# An antibody Fv against a GYD domain protein

The target is a GYD domain-containing protein from a Paracoccaceae bacterium.

Target sequence: MKTYIVYGRSNSEYASGMVSKPQNRIDVVKPMLDQFNIKIREFLFTSSESFNFFSIVEAENDSDVEALSAVVFSSGTWDSMHWSRAYDSQEYKKIYEKAHDGVNSYVTSMQLAGDG

Starting antibody Fv: VH: EVQLVQSGAEVKKPGASVKVSCKASGFTNRNILFHWVRQRPGQGLEWIGWIYVKSGVTMFDPKFQGKARITVDASISTAYLELSRLRSDDTAVYYCSRNNLLYWGQGTLVTVSS VL: AVVMTQTPLSLPVTLGQPASISCKSSQSLLDFFDMSLLNWFQQRPGQSPKRLIYLADQRYSGVPDRFSGSGSGTDFTLKISRVEAEDLGVYYCWQSAFAVLTFGQGTKLEIK

Here is the predicted structure of the unmutated complex.
């Protein structure tokens, strides 16, 4: 399972509906998440001008998150929807360790080509 | 605010293909969903499918899967509907639409006759 | 796919009288906030469809208050309190809760 962020900004029609019917039923999204084999970790709302919804989810494949994002956007309640692969600090360290190892291998290959 | 201008009417023979265009007034972001809807003479609305410009992901009503193809050229703000293996019962007005079916093109009549 | 069933399919009316149109979905249209993603169109003869109602009961901008929507989940109603001549045409419910959008069959509002 890989970690992703999914975030967006609801449109004015939906925002008006939220004010007139303030509810929070996170269990309602579970069937949709199960259909895409996605586990929700965080589901947050915020006052940012760029987005007012933010979530952290887990999925096996980037394509599942891409499909989820398109389906969510297709409901017509959003002005924008974005997603990105995310890494915790331990995962991010491993990425830089791979880059470090790749640099060493590249230098070694350059040395061998130069000796030939 | 959003204007959608579709290509002109088409007359086709059975078995042919048609490609209908829908040019939108420009867009600067790609969080845009284009829908295609048809209306056969004297009948109700039939949703064909959508394309999400940002990702290129498409969705179709099952009866149009494999018959319809939806594409977009973001550089010219134009969506396309292509229908293959046309039959006489494909005769209809074809509409493009944006913003959760708020803005509509003027419609494109496709007539399929022998 | 979600099936949207409208009743009646033809609704003869007398001008000045109320009209009521039913729409039933085969699956719940409730989202995360218990909003029903159910919409209504009006299509006048020779015109493209026009949005009337969104979120089951919210009038779109410029829609007269004689139009009202109600319902939740699977059962929805569009009402016109006093039918006017410009209200004649076909009314569709449609859902955006699922990626495959579906329309009702349409209800033709016509003079008796």
């Amino acid at each position: 399972m890989k970690t992703y962020i999914v975030y967006g900004r609801s449109n004015s029609e939906y925002a008006s509906g939220m004010v007139s019917k303030p509810q929070n039923r996170i269990d309602v999204v579970k069937p949709m998440l199960d259909q895409f084999n996605i586990k929700i970790r965080e589901f947050l709302f915020t006052s940012s001008e760029s987005f007012n919804f933010f979530s952290i989810v887990e999925a096996e494949n980037d394509s599942d998150v891409e499909a989820l994002s398109a389906v969510v956007f297709s409901s017509g309640t959003w002005d924008s929807m974005h997603w990105s692969r995310a890494y915790d600090s331990q995962e991010y360290k491993k990425i830089y360790e791979k880059a470090h190892d790749g640099v060493n291998s590249y230098v070694t290959s350059m040395q061998l080509a130069g000796d030939g | 605010e959003v204007q959608l201008v579709q290509s002109g009417a088409e007359v086709k023979k059975p078995g042919a293909s048609v490609k209908v265009s829908c040019k939108a007034s420009g867009f600067t972001n790609r969080n845009i969903l284009f829908h295609w809807v048809r209306q056969r003479p004297g009948q109700g609305l039939e949703w064909i499918g959508w394309i999400y410009v940002k990702s290129g992901v498409t969705m179709f009503d099952p009866k149009f899967q494999g018959k319809a193809r939806i594409t977009v050229d973001a550089s010219i703000s134009t969506a396309y509907l292509e229908l293959s293996r046309l039959r006489s019962d494909d005769t209809a007005v074809y509409y493009c639409s944006r913003n959760n079916l708020l803005y509509w093109g003027q419609g494109t009549l496709v007539t399929v006759s022998s | 796919a979600v099936v949207m069933t409208q009743t009646p399919l033809s609704l003869p009316v007398t001008l000045g009288q109320p009209a009521s149109i039913s729409c039933k979905s085969s699956q719940s249209l409730l989202d995360f906030f218990d909003m029903s993603l159910l919409n209504w169109f009006q299509q006048r003869p020779g015109q493209s469809p026009k949005r009337l109602i969104y979120l089951a009961d919210q009038r779109y901008s410029g829609v007269p208050d004689r139009f009202s929507g109600s319902g939740s989940g699977t059962d929805f109603t569009l009402k016109i309190s006093r039918v006017e001549a410009e209200d004649l045409g076909v009314y569709y419910c449609w859902q955006s809760a699922f990626a495959v959008l579906t329309f009702g069959q349409g209800t033709k509002l016509e003079i008796k």

Residues are numbered sequentially along each chain, without an antibody numbering scheme. All structures, and all effects on binding, are computed rather than measured.

The site has two sides. The heavy chain and light-chain CDR-L3 meet the target helix bearing E66, A70, F73 and S74, with the heavy chain also reaching the target strand at S80 to H82. Light-chain CDR-L1 lies against target Y14 and M18, the stretch around R25, and the strand residues F43 and F45.

## 1. Light-chain position 57

Light-chain D57E is predicted to leave binding about the same. D57, in CDR-L2, forms a salt bridge with target K21, whereas the longer glutamate keeps the charge but finds no steady partner. The bridge therefore seems to contribute little. The starting design remains the best design so far.

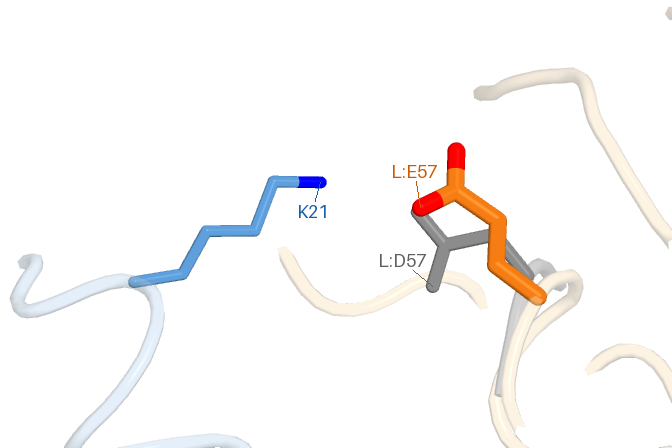
Light-chain D57E beside target K21, with the old side chain gray, the new one orange and target residues blue. The close-ups each come from a single predicted structure, whose polar contacts are dashed; the description keeps to bonds found in a majority of the models.

## 2. CDR-H1, CDR-H2 and CDR-L2

With heavy-chain L33V and Y52N and light-chain L55I and Q58E, the modelled interaction gets much weaker. No reliable pose emerges, so only the old contacts offer clues. Heavy-chain L33 and Y52 both rest on target F73, and smaller side chains may leave its ring poorly covered. Light-chain L55 touches target Y14, while Q58 only grazes target S20. None of the replacements is kept.

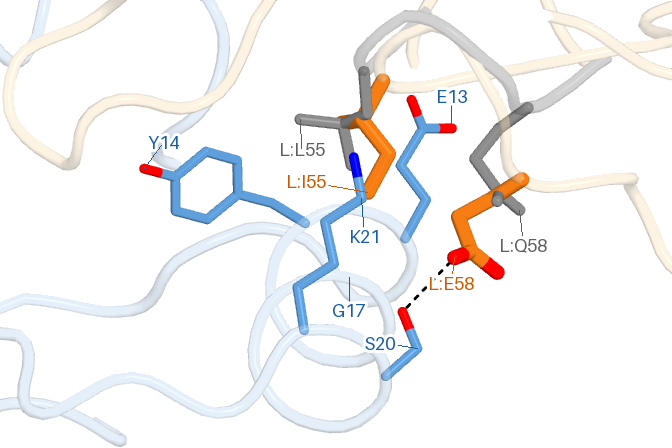
Light-chain L55I and Q58E near target E13, Y14, G17, S20 and K21.

## 3. CDR-H2, CDR-H3 and CDR-L1

Heavy-chain Y52D and N100R, together with light-chain D31R and F32L, are predicted to diminish binding sharply, and are dropped. The new complex cannot be placed with confidence. The replacements remove the heavy-chain ring on target A70 and F73, add bulk beside target G76, and reverse the charge that hydrogen-bonds to target Y14. Light-chain F32 also gives up its ring among target I26, V29, F43 and F45. Any of these could be responsible.

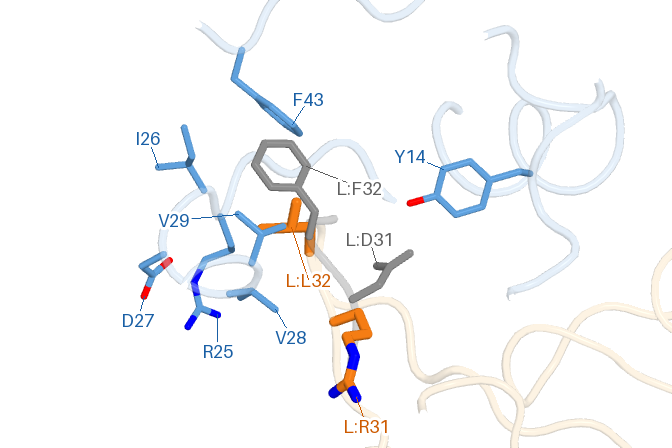
Light-chain F32L and D31R, overlaid on the earlier pose, near target Y14, R25, I26, V29 and F43.

## 4. CDR-H3 and three light-chain rings

This design combines heavy-chain N100F with light-chain F32G, Y54F and Y60F, and predicted binding falls steeply. Its pose is uncertain. Glycine at light-chain 32 would empty a hydrophobic pocket and loosen the loop, a plausible cause. However, the tyrosines near target E13 also lose their hydroxyls, and a heavy-chain ring arrives beside target G76. The starting design stands.

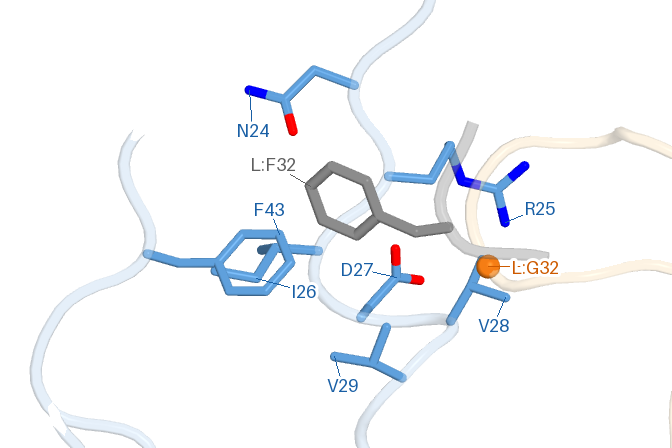
Light-chain F32G, overlaid on the earlier pose, near target N24 to V29 and F43.

## 5. CDR-H2, CDR-L1 and CDR-L2

Heavy-chain S55E with light-chain L30R, F33L and D57Y makes the modelled interaction weaker, and the set is discarded. Without a dependable pose, the reasons are tentative. Heavy-chain S55 lies against target E66, where glutamate could be repelled, and light-chain R30 may bring like charge near target R25. Light-chain F33 also loses its ring against target Y14, M18 and F45.

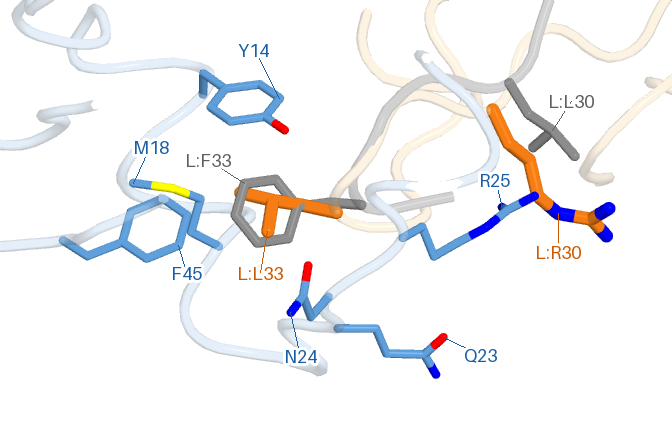
Light-chain F33L and L30R near target Y14, M18, Q23, R25 and F45.

## 6. Light-chain position 101

Light-chain L101H is predicted to boost binding. The leucine, in CDR-L3, has no steady contact with the target. Histidine sits against target S74 and hydrogen-bonds to its backbone, which a hydrocarbon side chain cannot do. The gain probably comes from this added polar contact. With H101, this becomes the best design so far.

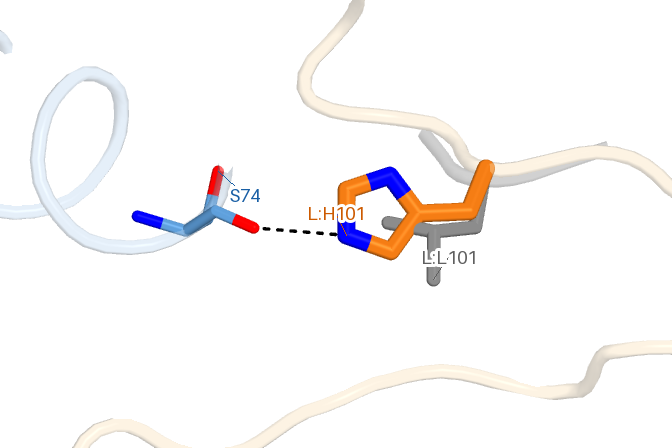
Light-chain L101H beside target S74.

## 7. CDR-H2, CDR-L1 and the light-chain framework

When heavy-chain V57A joins light-chain D31S, F32Y and Y54R, the modelled interaction gets far weaker. No trustworthy pose is found. Alanine offers less surface to target A70, serine removes the carboxylate at target Y14, and arginine replaces the ring on target E13. The tyrosine at light-chain 32 cannot be judged apart from these companions. Design 6 is retained.

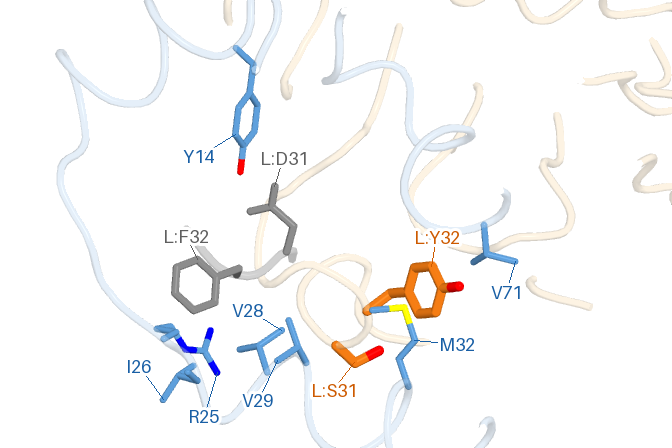
Light-chain F32Y and D31S, overlaid on the earlier pose, near target Y14, R25, I26, V29 and M32.

## 8. CDR-H1, CDR-L1 and the light-chain framework

Heavy-chain N31D and light-chain L30F, F32E and Y54F are together predicted to diminish binding greatly. The pose is again unresolved. Glutamate at light-chain 32 would bury a charge among the target's hydrophobic side chains, which is usually costly. Aspartate at heavy-chain 31 also lacks the amide donor that could bond to the backbone of target M81. The set is not adopted.

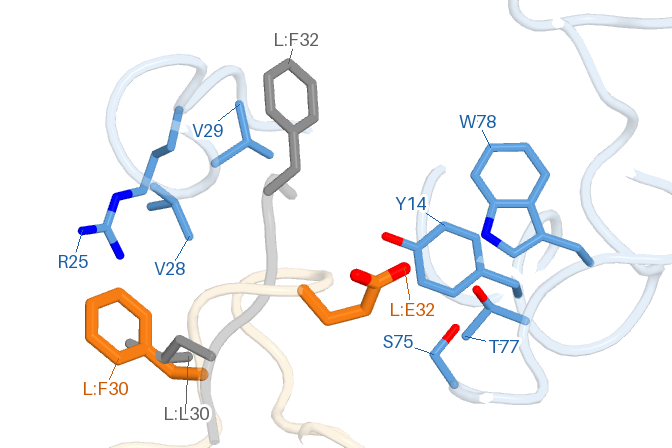
Light-chain F32E and L30F, overlaid on the earlier pose, near target Y14, R25, V28, V29 and W78.

## 9. Light-chain position 34

Light-chain D34G makes no appreciable difference to predicted binding. D34 lies against target Q23 and forms a salt bridge with target R25; glycine only brushes them. Light-chain L30 now contacts target R25, perhaps compensating. As in design 1, a salt bridge appears dispensable. Design 6 remains the best design so far.

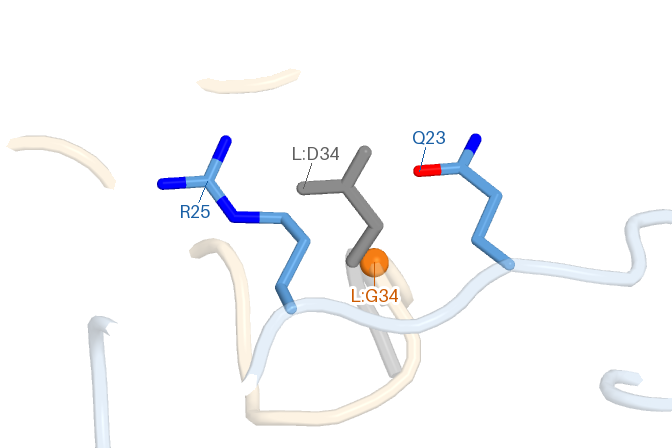
Light-chain D34G beside target Q23 and R25.

## 10. Four positions in CDR-L1

With light-chain L30F, F33M, D34G and M35I, the modelled interaction gets stronger. Where L30 only skims target V28, F30 rests on target R25, whose flat, charged group suits an aromatic partner. M33 preserves contact with target Y14, M18 and F45, I35 with target Y14, G17 and M18, and G34 gives up the salt bridge.

The unchanged light-chain F32 gains a backbone hydrogen bond with target I26 and reaches target W78, suggesting that the whole loop seats better. No single replacement can be credited, and all four are carried forward.

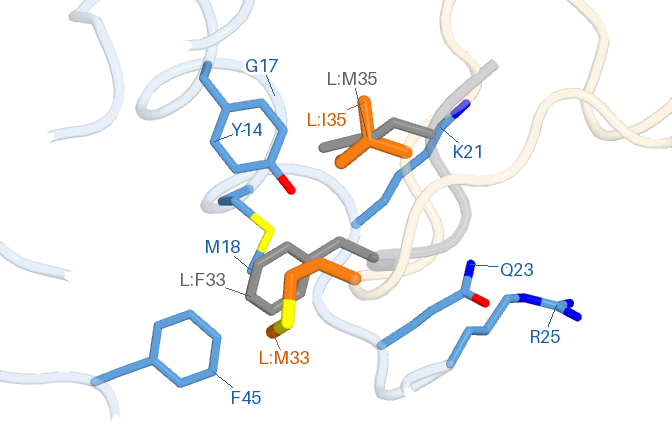
Light-chain F33M and M35I near target Y14, G17, M18, R25 and F45.

## 11. CDR-H1, CDR-L1 and CDR-L2

Heavy-chain L33F with light-chain D31V, L37S and Y60I is predicted to diminish binding severely. No convincing pose results. Phenylalanine may crowd target F73 and S74, and valine cannot reproduce the side-chain hydrogen bond to target Y14. Light-chain L37 and Y60 make only glancing contacts, though they may support their loops. Design 10 stays in place.

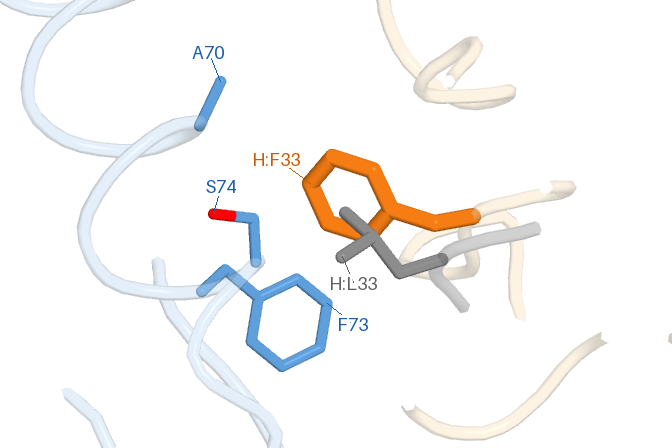
Heavy-chain L33F beside target A70, F73 and S74.

## 12. CDR-H1, light-chain 31 and light-chain 54

The replacements are heavy-chain N31D and L33G and light-chain D31E and Y54K; the modelled interaction gets much weaker. With the pose in doubt, the cause is open. Both heavy-chain positions touch target F73, which would now face a charge and a gap. Light-chain E31 may be too long to meet target Y14 as aspartate does, and K54 replaces the ring against target E13. None is retained.

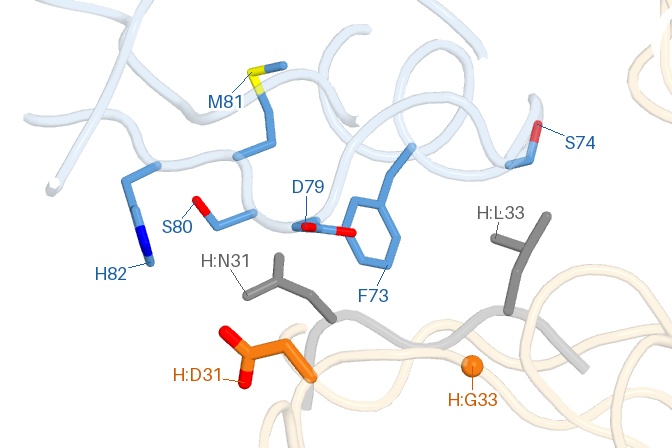
Heavy-chain N31D and L33G near target F73, S74 and D79 to H82.

## 13. CDR-H1, CDR-H3 and light-chain 32

Heavy-chain N29S, N31F and N99D, along with light-chain F32Y, are predicted to boost binding. Heavy-chain F31 exchanges the hydrogen bond to target M81 for broader packing across target F73, S80, M81 and H82. Heavy-chain Y52 and K54 also lose their hydrogen bonds to that strand, so covering it may matter more than bonding to it.

Light-chain Y32 keeps the backbone bonds and most of the pocket contacts, so tyrosine is evidently tolerated, despite design 7. Heavy-chain 29 and 99 make no steady target contact before or after, leaving their roles unexplained. The four pass together into the best design so far.

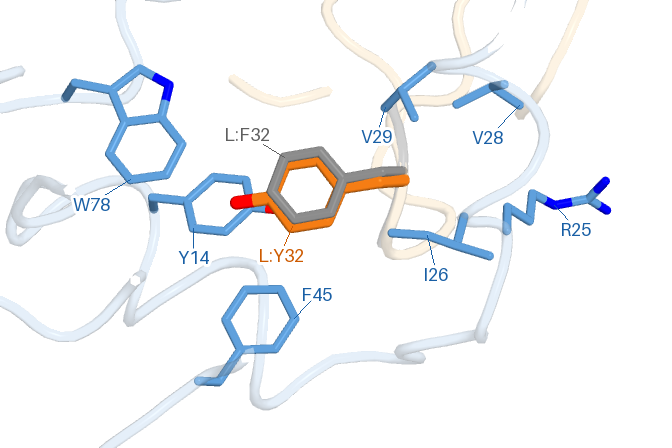
Light-chain F32Y near target R25, I26, V29, F45 and W78.

## 14. CDR-H2 and light-chain 32

Under heavy-chain W50Y, Y52V and S55R and light-chain Y32N, predicted binding drops sharply, and the design is set aside. It has no well-defined pose. Heavy-chain W50 and Y52 cover the target helix from A70 to S74, while light-chain Y32 fills the pocket. Shrinking all three probably costs more than heavy-chain R55 could recover near target E66.

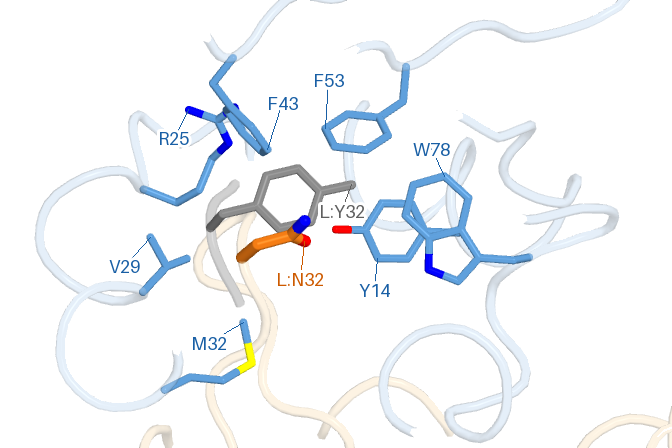
Light-chain Y32N near target R25, V29, F43, F53 and W78.

## 15. Light-chain position 31

Light-chain D31I is predicted to diminish binding greatly. Aspartate lies against target Y14 and hydrogen-bonds to it; isoleucine loses both interactions and merely grazes target P31. Light-chain Y32 also leaves target R25, I26 and F43 for target M32 and Q35.

This single replacement suggests that D31 holds the loop in register. The inference agrees with the weaker predictions for designs carrying arginine, serine, valine or glutamate here. D31 stays.

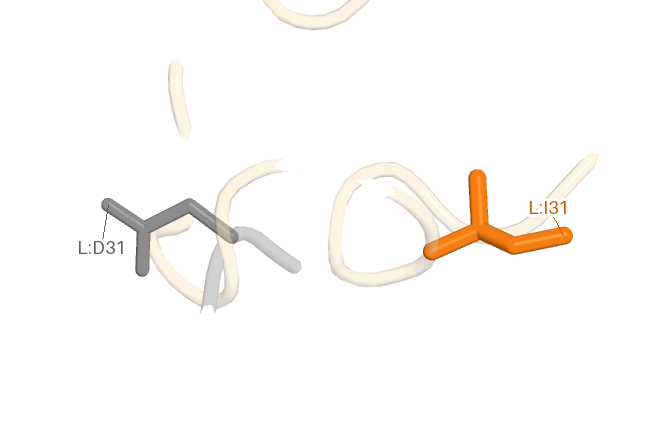
Light-chain D31I, with the earlier binder overlaid on this design's pose and no target residue drawn.

## 16. CDR-H2, CDR-L1 and light-chain 54

With heavy-chain W50Y and light-chain Y32H, I35E and Y54W, the modelled interaction gets far weaker. Heavy-chain Y50 keeps target S74 but loses target A70 and V71, and light-chain H32 no longer reaches target F43. Light-chain E35 and W54 still touch target Y14 and E13, respectively, but the salt bridge between light-chain R51 and target E13 disappears. New hydrogen bonds to target E66 and S74 apparently do not offset these losses, and the replacements are rejected.

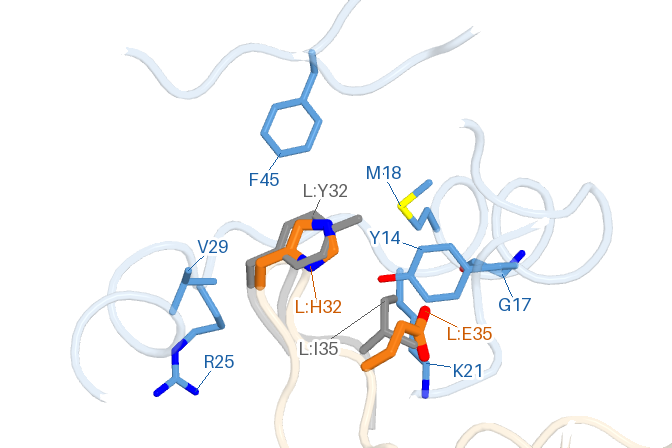
Light-chain Y32H and I35E near target Y14, M18, R25, V29 and F45.

## The final design

Design 13 is the best overall, with a confidently modelled interface and much stronger predicted binding than the start. It carries heavy-chain N29S, N31F and N99D, and light-chain L30F, F32Y, F33M, D34G, M35I and L101H.

Final sequence: VH: EVQLVQSGAEVKKPGASVKVSCKASGFTSRFILFHWVRQRPGQGLEWIGWIYVKSGVTMFDPKFQGKARITVDASISTAYLELSRLRSDDTAVYYCSRDNLLYWGQGTLVTVSS VL: AVVMTQTPLSLPVTLGQPASISCKSSQSLFDYMGISLLNWFQQRPGQSPKRLIYLADQRYSGVPDRFSGSGSGTDFTLKISRVEAEDLGVYYCWQSAFAVHTFGQGTKLEIK

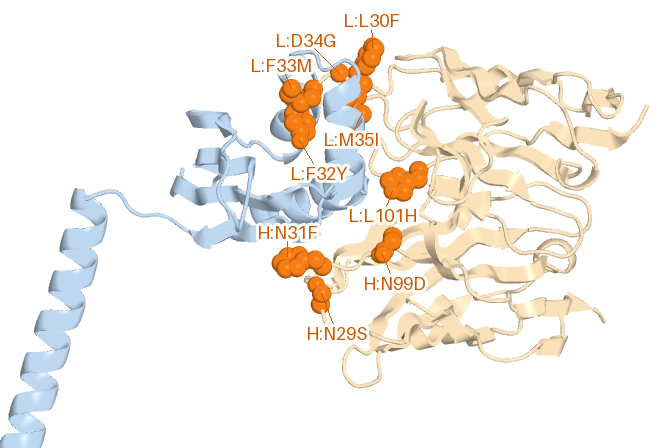
The final complex, with the target pale blue, the binder pale orange and side chains that differ from the start as orange spheres.

## What the target wants

The predictions favor aspartate at light-chain 31, bonded to target Y14, and a histidine at light-chain 101 that reaches the backbone of target S74. Both preferences rest on single replacements.

Evidence from combined replacements is less direct. It favors phenylalanine or tyrosine at light-chain 32, in the pocket formed by target I26, F43, F45 and W78, with nonpolar neighbors at light-chain 30, 33 and 35. It also favors keeping light-chain Y54 against target E13. Around target A70 to S74, the preferred cover is heavy-chain F31, L33, W50 and Y52.

The salt bridges to target K21 and R25 each appear optional. The predictions argue against replacing light-chain D31, putting a small or charged residue in the pocket, or shrinking the heavy-chain side chains that cover the target helix.